# Mutating a nanobody against a NusB/RsmB/TIM44 domain-containing protein

The starting design was a 118-residue nanobody set against a mostly helical surface of a NusB/RsmB/TIM44 domain-containing protein from Candidatus Pelagibacterales. All structures and binding effects described here were computed rather than measured.

Target sequence, possibly a single domain: MIPKKTNSNKSPRVRVIQKLYSNLINPDDKIIYTKSQFKKFIKDVTEGTIERKDLIEETIIKHLKNDIDLDKTDKILKIIIFAAIFELLFKHNNPKKVIISEYLKTSEFFLEKTKIGYLNAILDKIGNILRKDQ

Starting nanobody: QVQLVESGGGLVRPGGSLRLSCAASGSTSDIMAMGWYRQAPGKQRELVARIFDDGFTIYADSVKGRFTISRDNAKNAVYLQMNSLKPEDTAVYYCNAQTWRDITLQYWGQGTQVTVSS

Co-folded model of the target and the binder:
Amino acid sequence: MIPKKTNSNKSPRVRVIQKLYSNLINPDDKIIYTKSQFKKFIKDVTEGTIERKDLIEETIIKHLKNDIDLDKTDKILKIIIFAAIFELLFKHNNPKKVIISEYLKTSEFFLEKTKIGYLNAILDKIGNILRKDQ
Amino acid sequence: QVQLVESGGGLVRPGGSLRLSCAASGSTSDIMAMGWYRQAPGKQRELVARIFDDGFTIYADSVKGRFTISRDNAKNAVYLQMNSLKPEDTAVYYCNAQTWRDITLQYWGQGTQVTVSS
């Protein structure tokens, strides 16, 4: 068995964000997943976020309407928020704090520091709402 | 650790072109992404372009279609081709590298001045 490339296997949520961004720019293109030990996770979160987009938007409007204007929010910042909310809603085998920490870490590759602080505030608020017993 | 050295800045007229280079040395195998930021006087530093270890690229909206980021793996270098330059592109341009292992630590070059003026 051949060892996997370490960088791609240690940052699967970076690949989720990349695929969601590609889908936003070219929505008619098929999403291709490369072989890795995290392929199923990347596929599940990527496709789940796309499939549940309307529910995620409704969740944001219901709980965060005074904190974010989706029409004026940076595209990649929106993608990170959407993927994180998908995991908070549907990936209960991961604790709230882990999901939030991983998306903050992931955001370092995509966002400037000022936007990361804003992301942290958003994710803390929505995580407490969606995962109240955690 | 990672050292980054930029070159290629200078003075150019509007509509002109410049090519910035950034050479990485040191512990480069852990680099997940490299890119360019810029800072104009009195403004915050902003992302210009980023290229990931798998070739994925991101551009600021203000430079899409005019700037191209690329990587030369043999030289451990990243390039920013800047075409159709505007006075608004005047800034110090900084090379940046991030690793998956030390995500709270970003590596920065010393910066190279780009001035777009008549």

Residues were numbered sequentially along each chain, not by an antibody scheme. The nanobody's M32 (CDR1), F52 and I58 (CDR2) and I103 (CDR3) covered a patch formed by target V14, F109 and F110. Nearby, binder D53 and D54 made salt bridges with target R15, binder F56 lay against target Q18 and Y21, and binder W100 reached target N7 and K10.

Each step mutated the best design so far, called the reference, and was compared with it.

## Step 1: F52->I

What F52->I did to predicted binding was weaken it greatly. In CDR2, F52 had rested on target V14, F109 and F110, whereas the mutant could not be placed with confidence. A smaller, branched side chain probably could not replace a flat ring against the two target phenylalanines. The reference was kept.

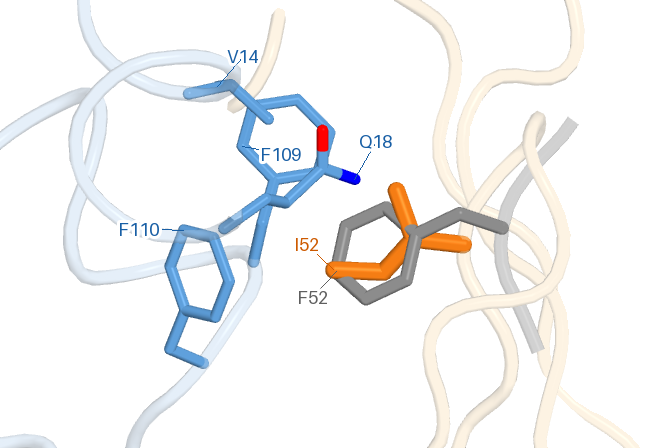
F52->I near target V14, Q18, F109 and F110, with the old side chain gray, the new one orange and target residues blue. Here and below, any dashes link polar atoms that lie close in one sampled model; the discussion ignores those that don't recur across predictions.

## Step 2: I31->H and F52->W

Carrying I31->H and F52->W, the binder was predicted to interact far more weakly than the reference. I31 in CDR1 had only grazed target N7, while F52 had occupied the hydrophobic patch. No reliable pose emerged, and neither mutation was kept. Tryptophan may have been too bulky, although the histidine could also have contributed.

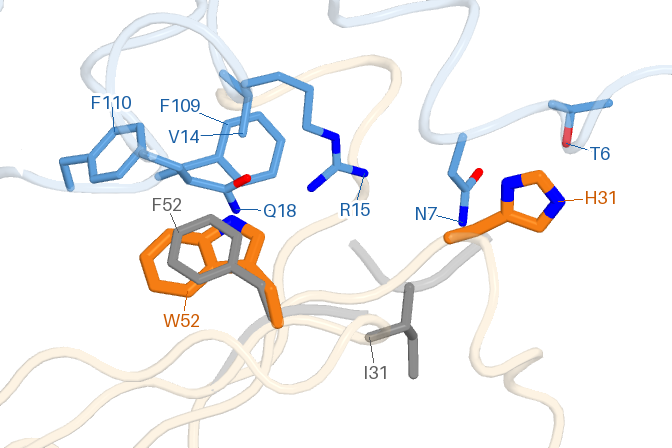
I31->H and F52->W laid onto the earlier pose, near target N7, V14, F109 and F110.

## Step 3: F52->M

F52->M amounted to a loss for predicted binding, and was discarded. The complex again had no dependable arrangement, though the penalty was smaller than with isoleucine. Flexible methionine perhaps adapted better to target V14, F109 and F110, but position 52 appeared to need both the shape and the size of phenylalanine.

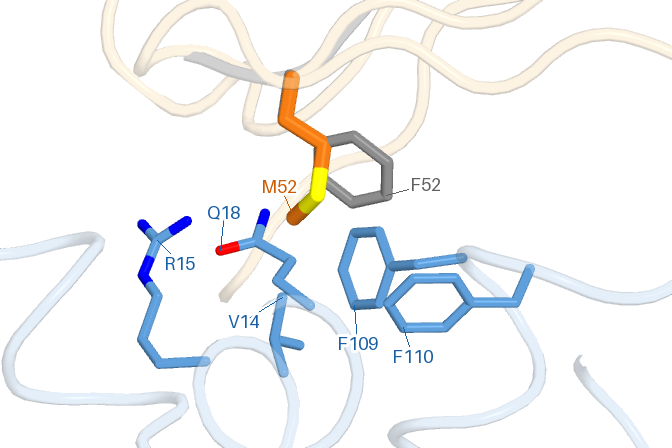
F52->M laid onto the earlier pose, near target V14, F109 and F110.

## Step 4: D54->K and F56->I

With D54->K and F56->I, modelled binding deteriorated sharply, leaving the reference in place. These CDR2 mutations removed a salt-bridge partner of target R15 and the ring lying on target Q18 and Y21. The mutant's pose was uncertain. Charge repulsion from the arginine and lost aromatic packing were both plausible causes.

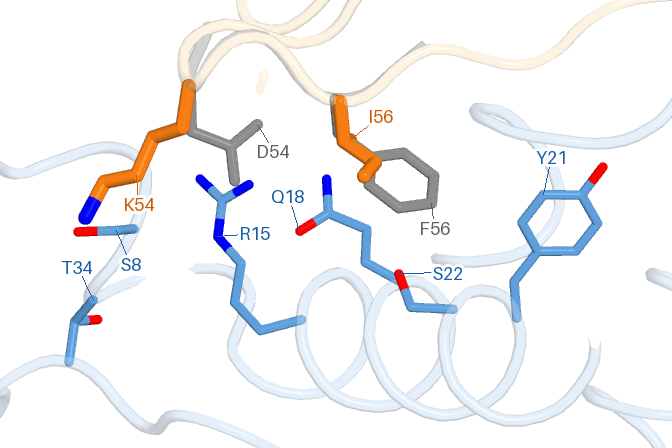
D54->K and F56->I laid onto the earlier pose, near target R15, Q18 and Y21.

## Step 5: D102->K and T104->N

Under D102->K and T104->N, predicted affinity rose substantially, and this design became the reference. Neither original CDR3 residue had held a steady target contact. Now K102 made a backbone hydrogen bond to target K105, while N104 packed against target K105 and F109 and hydrogen-bonded to target E108, a role suited to its amide.

The pose also shifted. Binder W100 left target N7, settled against target S11 and V14, and hydrogen-bonded to the backbone of target K10, while binder I58 lost target I76. Better seating of CDR3 probably explained the gain, which could not be assigned to either mutation alone.

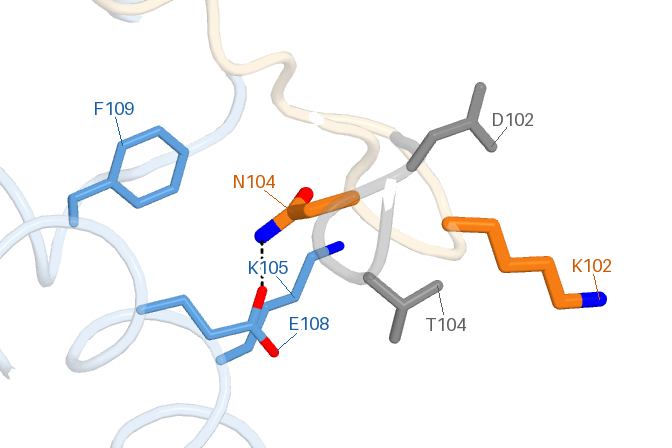
D102->K and T104->N near target K105, E108 and F109, with the old binder laid onto the new pose.

## Step 6: W100->H and N104->K

The computed effect of W100->H and N104->K was to weaken binding severely. In CDR3, W100 had spanned target K10, S11, V14, K105 and F109, but the smaller histidine reached only K10. K104 kept none of the asparagine's contacts, and binder R101 lost its backbone hydrogen bond to target K105. The loop seemed to have lost its footing, and both mutations were dropped.

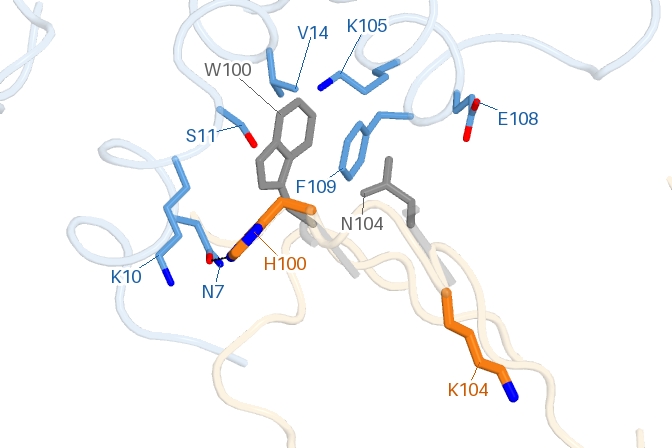
W100->H and N104->K near target K10, V14, K105, E108 and F109.

## Step 7: S29->A and I58->L

Bearing S29->A and I58->L, the binder formed a stronger predicted interaction than the reference and replaced it. In CDR1, S29 had brushed target N7, and A29 brushed target P3 as well. In CDR2, L58 retained the isoleucine's contact with target F110 and added target Y21. Leucine branches farther from the backbone, which may have helped it reach both rings, although its effect was not isolated.

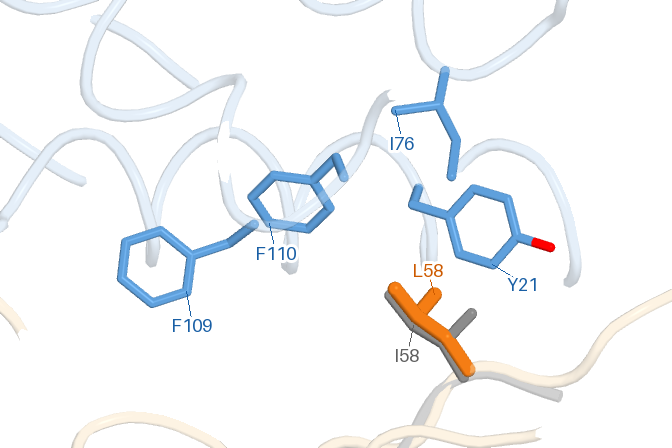
I58->L near target Y21, I76, F109 and F110.

## Step 8: R50->K

R50->K counted as a gain for modelled binding and was carried into the new reference. At this CDR2 position, both arginine and lysine hydrogen-bonded to the backbone of target F109. Elsewhere, binder N104 gained a hydrogen bond to the backbone of target K105. The slimmer lysine may have let CDR3 settle more closely while still supplying a charged donor.

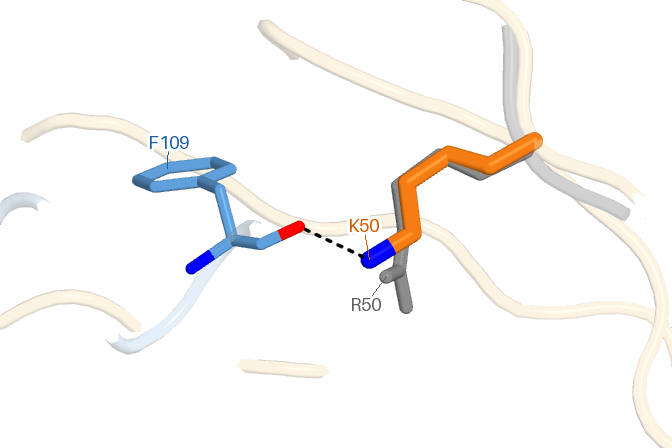
R50->K beside target F109.

## Step 9: D53->E and D54->H

With D53->E and D54->H, predicted binding declined, so the reference stood. Both CDR2 salt bridges to target R15 disappeared: E53 found no steady partner, and H54 merely packed against the arginine. Binder F52 gained target Q18, but binder M32 lost target S11 and binder A33 lost target F109. Glutamate preserved the charge without the bridge, suggesting that length mattered too.

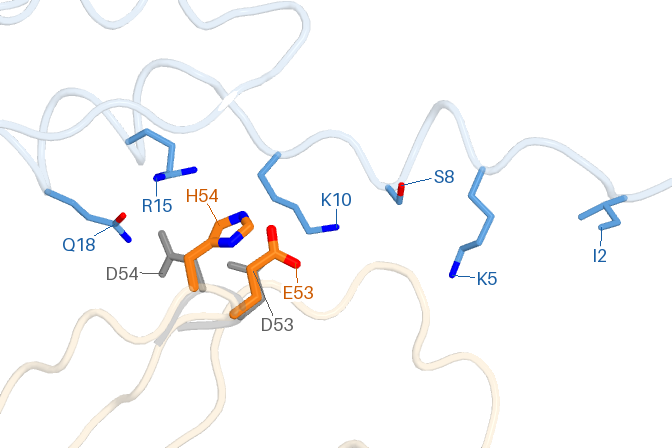
D53->E and D54->H near target S8, R15 and Q18.

## Step 10: D53->F and N104->G

Under D53->F and N104->G, expected affinity fell steeply, and the pair was set aside. The pose shifted, with F53 in CDR2 lying against target P3, F109 and F110 instead of pairing with target R15. In CDR3, G104 lost all the asparagine's contacts. Binder M32 also left target S11 and V14, and binder A33 left target F109. The new hydrophobic packing apparently could not offset these losses.

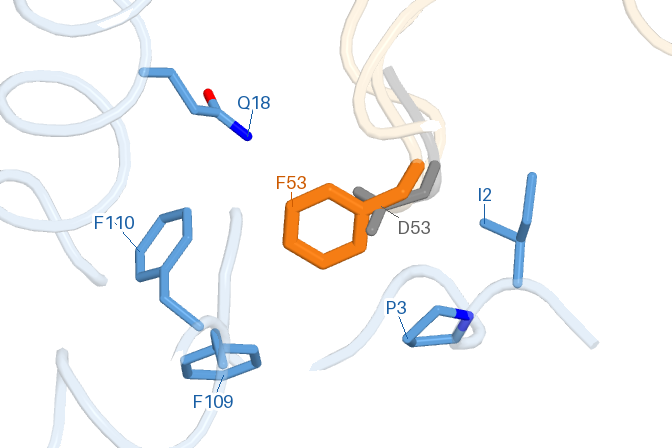
D53->F near target P3, F109 and F110, with the old binder laid onto the new pose.

## Step 11: M32->V

What M32->V did in the model was weaken binding markedly. Methionine had stretched from CDR1 across target N7, S11, V14 and F109, whereas valine touched only F109. Binder A33 lost target F109, and a new salt bridge between binder D30 and target K10 did not compensate. Valine was probably too short to fill the space, and M32 was retained.

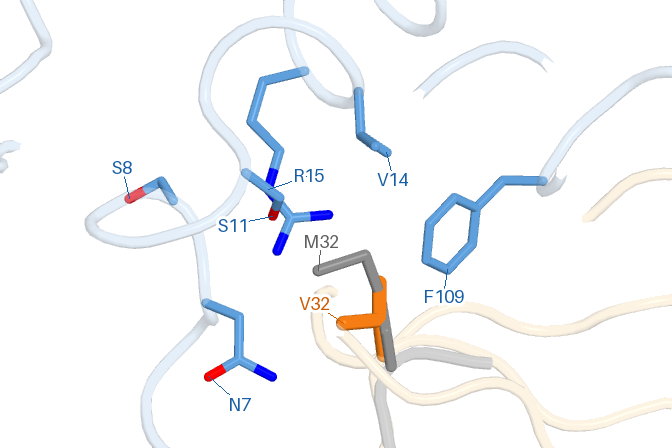
M32->V near target N7, S11, V14 and F109.

## Step 12: D30->F and R101->K

Carrying D30->F and R101->K, the binder roughly matched the reference in predicted binding and did not replace it. At the CDR1 edge, faint contact with target T6 and N7 became equally faint contact with target N7 and K10. In CDR3, K101 preserved the hydrogen bond to target K105, as expected for a bond made through the binder's backbone.

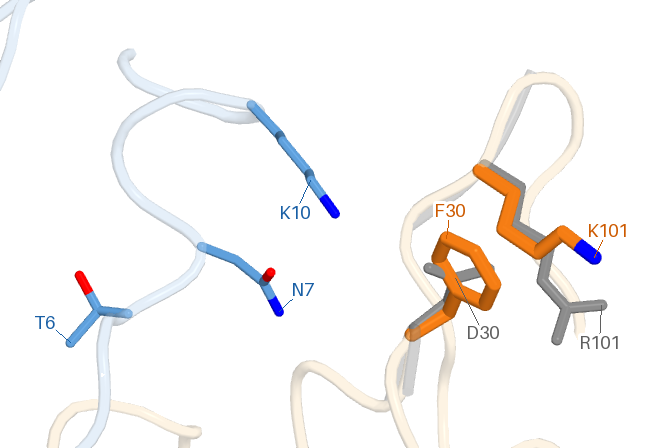
D30->F and R101->K, with target T6, N7 and K10.

## Step 13: D30->T

D30->T made little difference to computed binding, and the reference was unchanged. Threonine only skimmed target N7, much as aspartate had skimmed target T6 and N7. This CDR1 position seemed too peripheral for its charge to matter much.

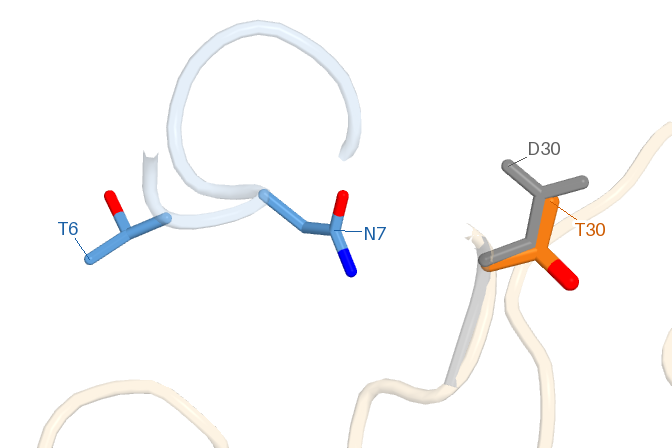
D30->T near target T6 and N7.

## Step 14: F56->N and Q98->L

With F56->N and Q98->L, predicted binding worsened greatly, and neither was adopted. F56 in CDR2 had covered target Q18 and Y21, while Q98 in CDR3 had packed against target F109 and hydrogen-bonded to the backbone of target E108. No trustworthy pose remained. Asparagine lacks a ring and leucine's side chain cannot hydrogen-bond, so either might have been responsible.

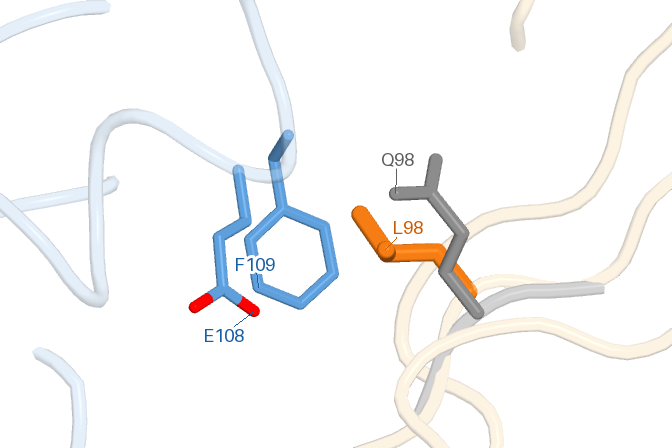
Q98->L laid onto the earlier pose, near target E108 and F109.

## Step 15: D30->I and D53->Q

Under D30->I and D53->Q, modelled affinity dropped far below that of the reference, which was retained. I30 in CDR1 made no steady contact, and Q53 in CDR2 exchanged the salt bridge with target R15 for glancing contact with target K4 and N7. Binder A33, W100 and R101 lost their contacts with target F109, V14 and K105, respectively. Because position 30 had tolerated other replacements, losing D53 was the likelier cause.

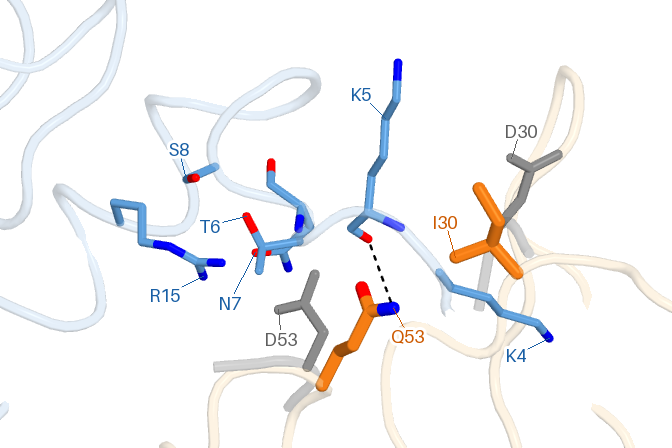
D30->I and D53->Q near target K4, N7 and R15.

## Step 16: K50->M and F56->Y

The predicted effect of K50->M and F56->Y was to weaken binding greatly, and both CDR2 mutations were rejected. The complex could not be modelled with confidence. Methionine could not donate the hydrogen bond that lysine or arginine had made to the backbone of target F109. Tyrosine's added hydroxyl might also have fitted poorly against target Q18 and Y21.

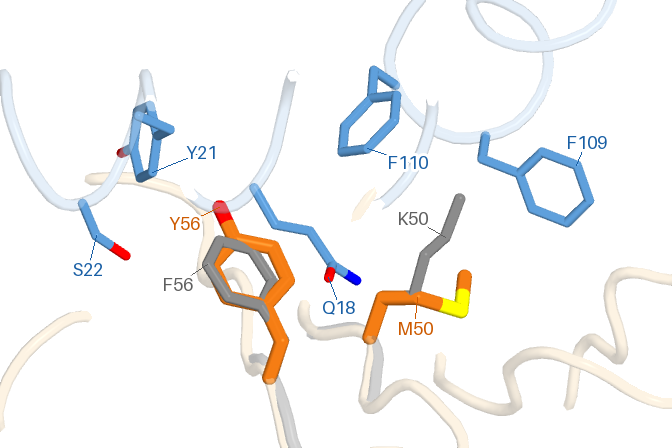
K50->M and F56->Y laid onto the earlier pose, near target Q18, Y21 and F109.

## The final design

The best design was the one from step 8, carrying S29->A, R50->K, I58->L, D102->K and T104->N. It was predicted to bind far better than the starting nanobody, with a confidently modelled interface.

Final nanobody: QVQLVESGGGLVRPGGSLRLSCAASGSTADIMAMGWYRQAPGKQRELVAKIFDDGFTLYADSVKGRFTISRDNAKNAVYLQMNSLKPEDTAVYYCNAQTWRKINLQYWGQGTQVTVSS

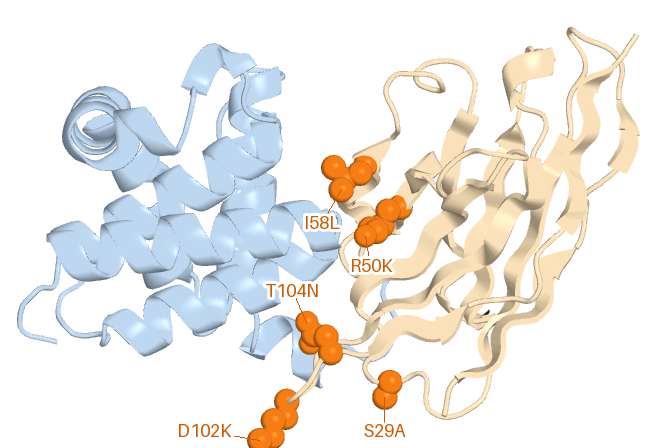
The final complex, with the target pale blue, the binder pale orange and side chains that differ from the start as orange spheres.

## What the target wanted from a binder

The predictions favored close hydrophobic cover of target V14, F109 and F110, supplied by phenylalanine at binder position 52, a long methionine at 32 and a broad tryptophan at 100. Beside these, binder F56 and L58 covered target Y21.

Around this core, they favored short acidic residues at binder positions 53 and 54 for target R15, and lysine at 50 for the backbone of target F109. In CDR3, the preferred design used amides at 98 and 104 to engage target E108, with backbone hydrogen bonds from 101 and 102 to target K105. Binder position 30 tolerated varied chemistry.

The clearest changes to avoid, each tested alone, were shortening binder M32 to valine and replacing binder F52 with an aliphatic residue. The predictions also disfavored giving up the salt bridges to target R15 or replacing binder K50, F56, Q98, W100 or N104, although that evidence came from paired mutations.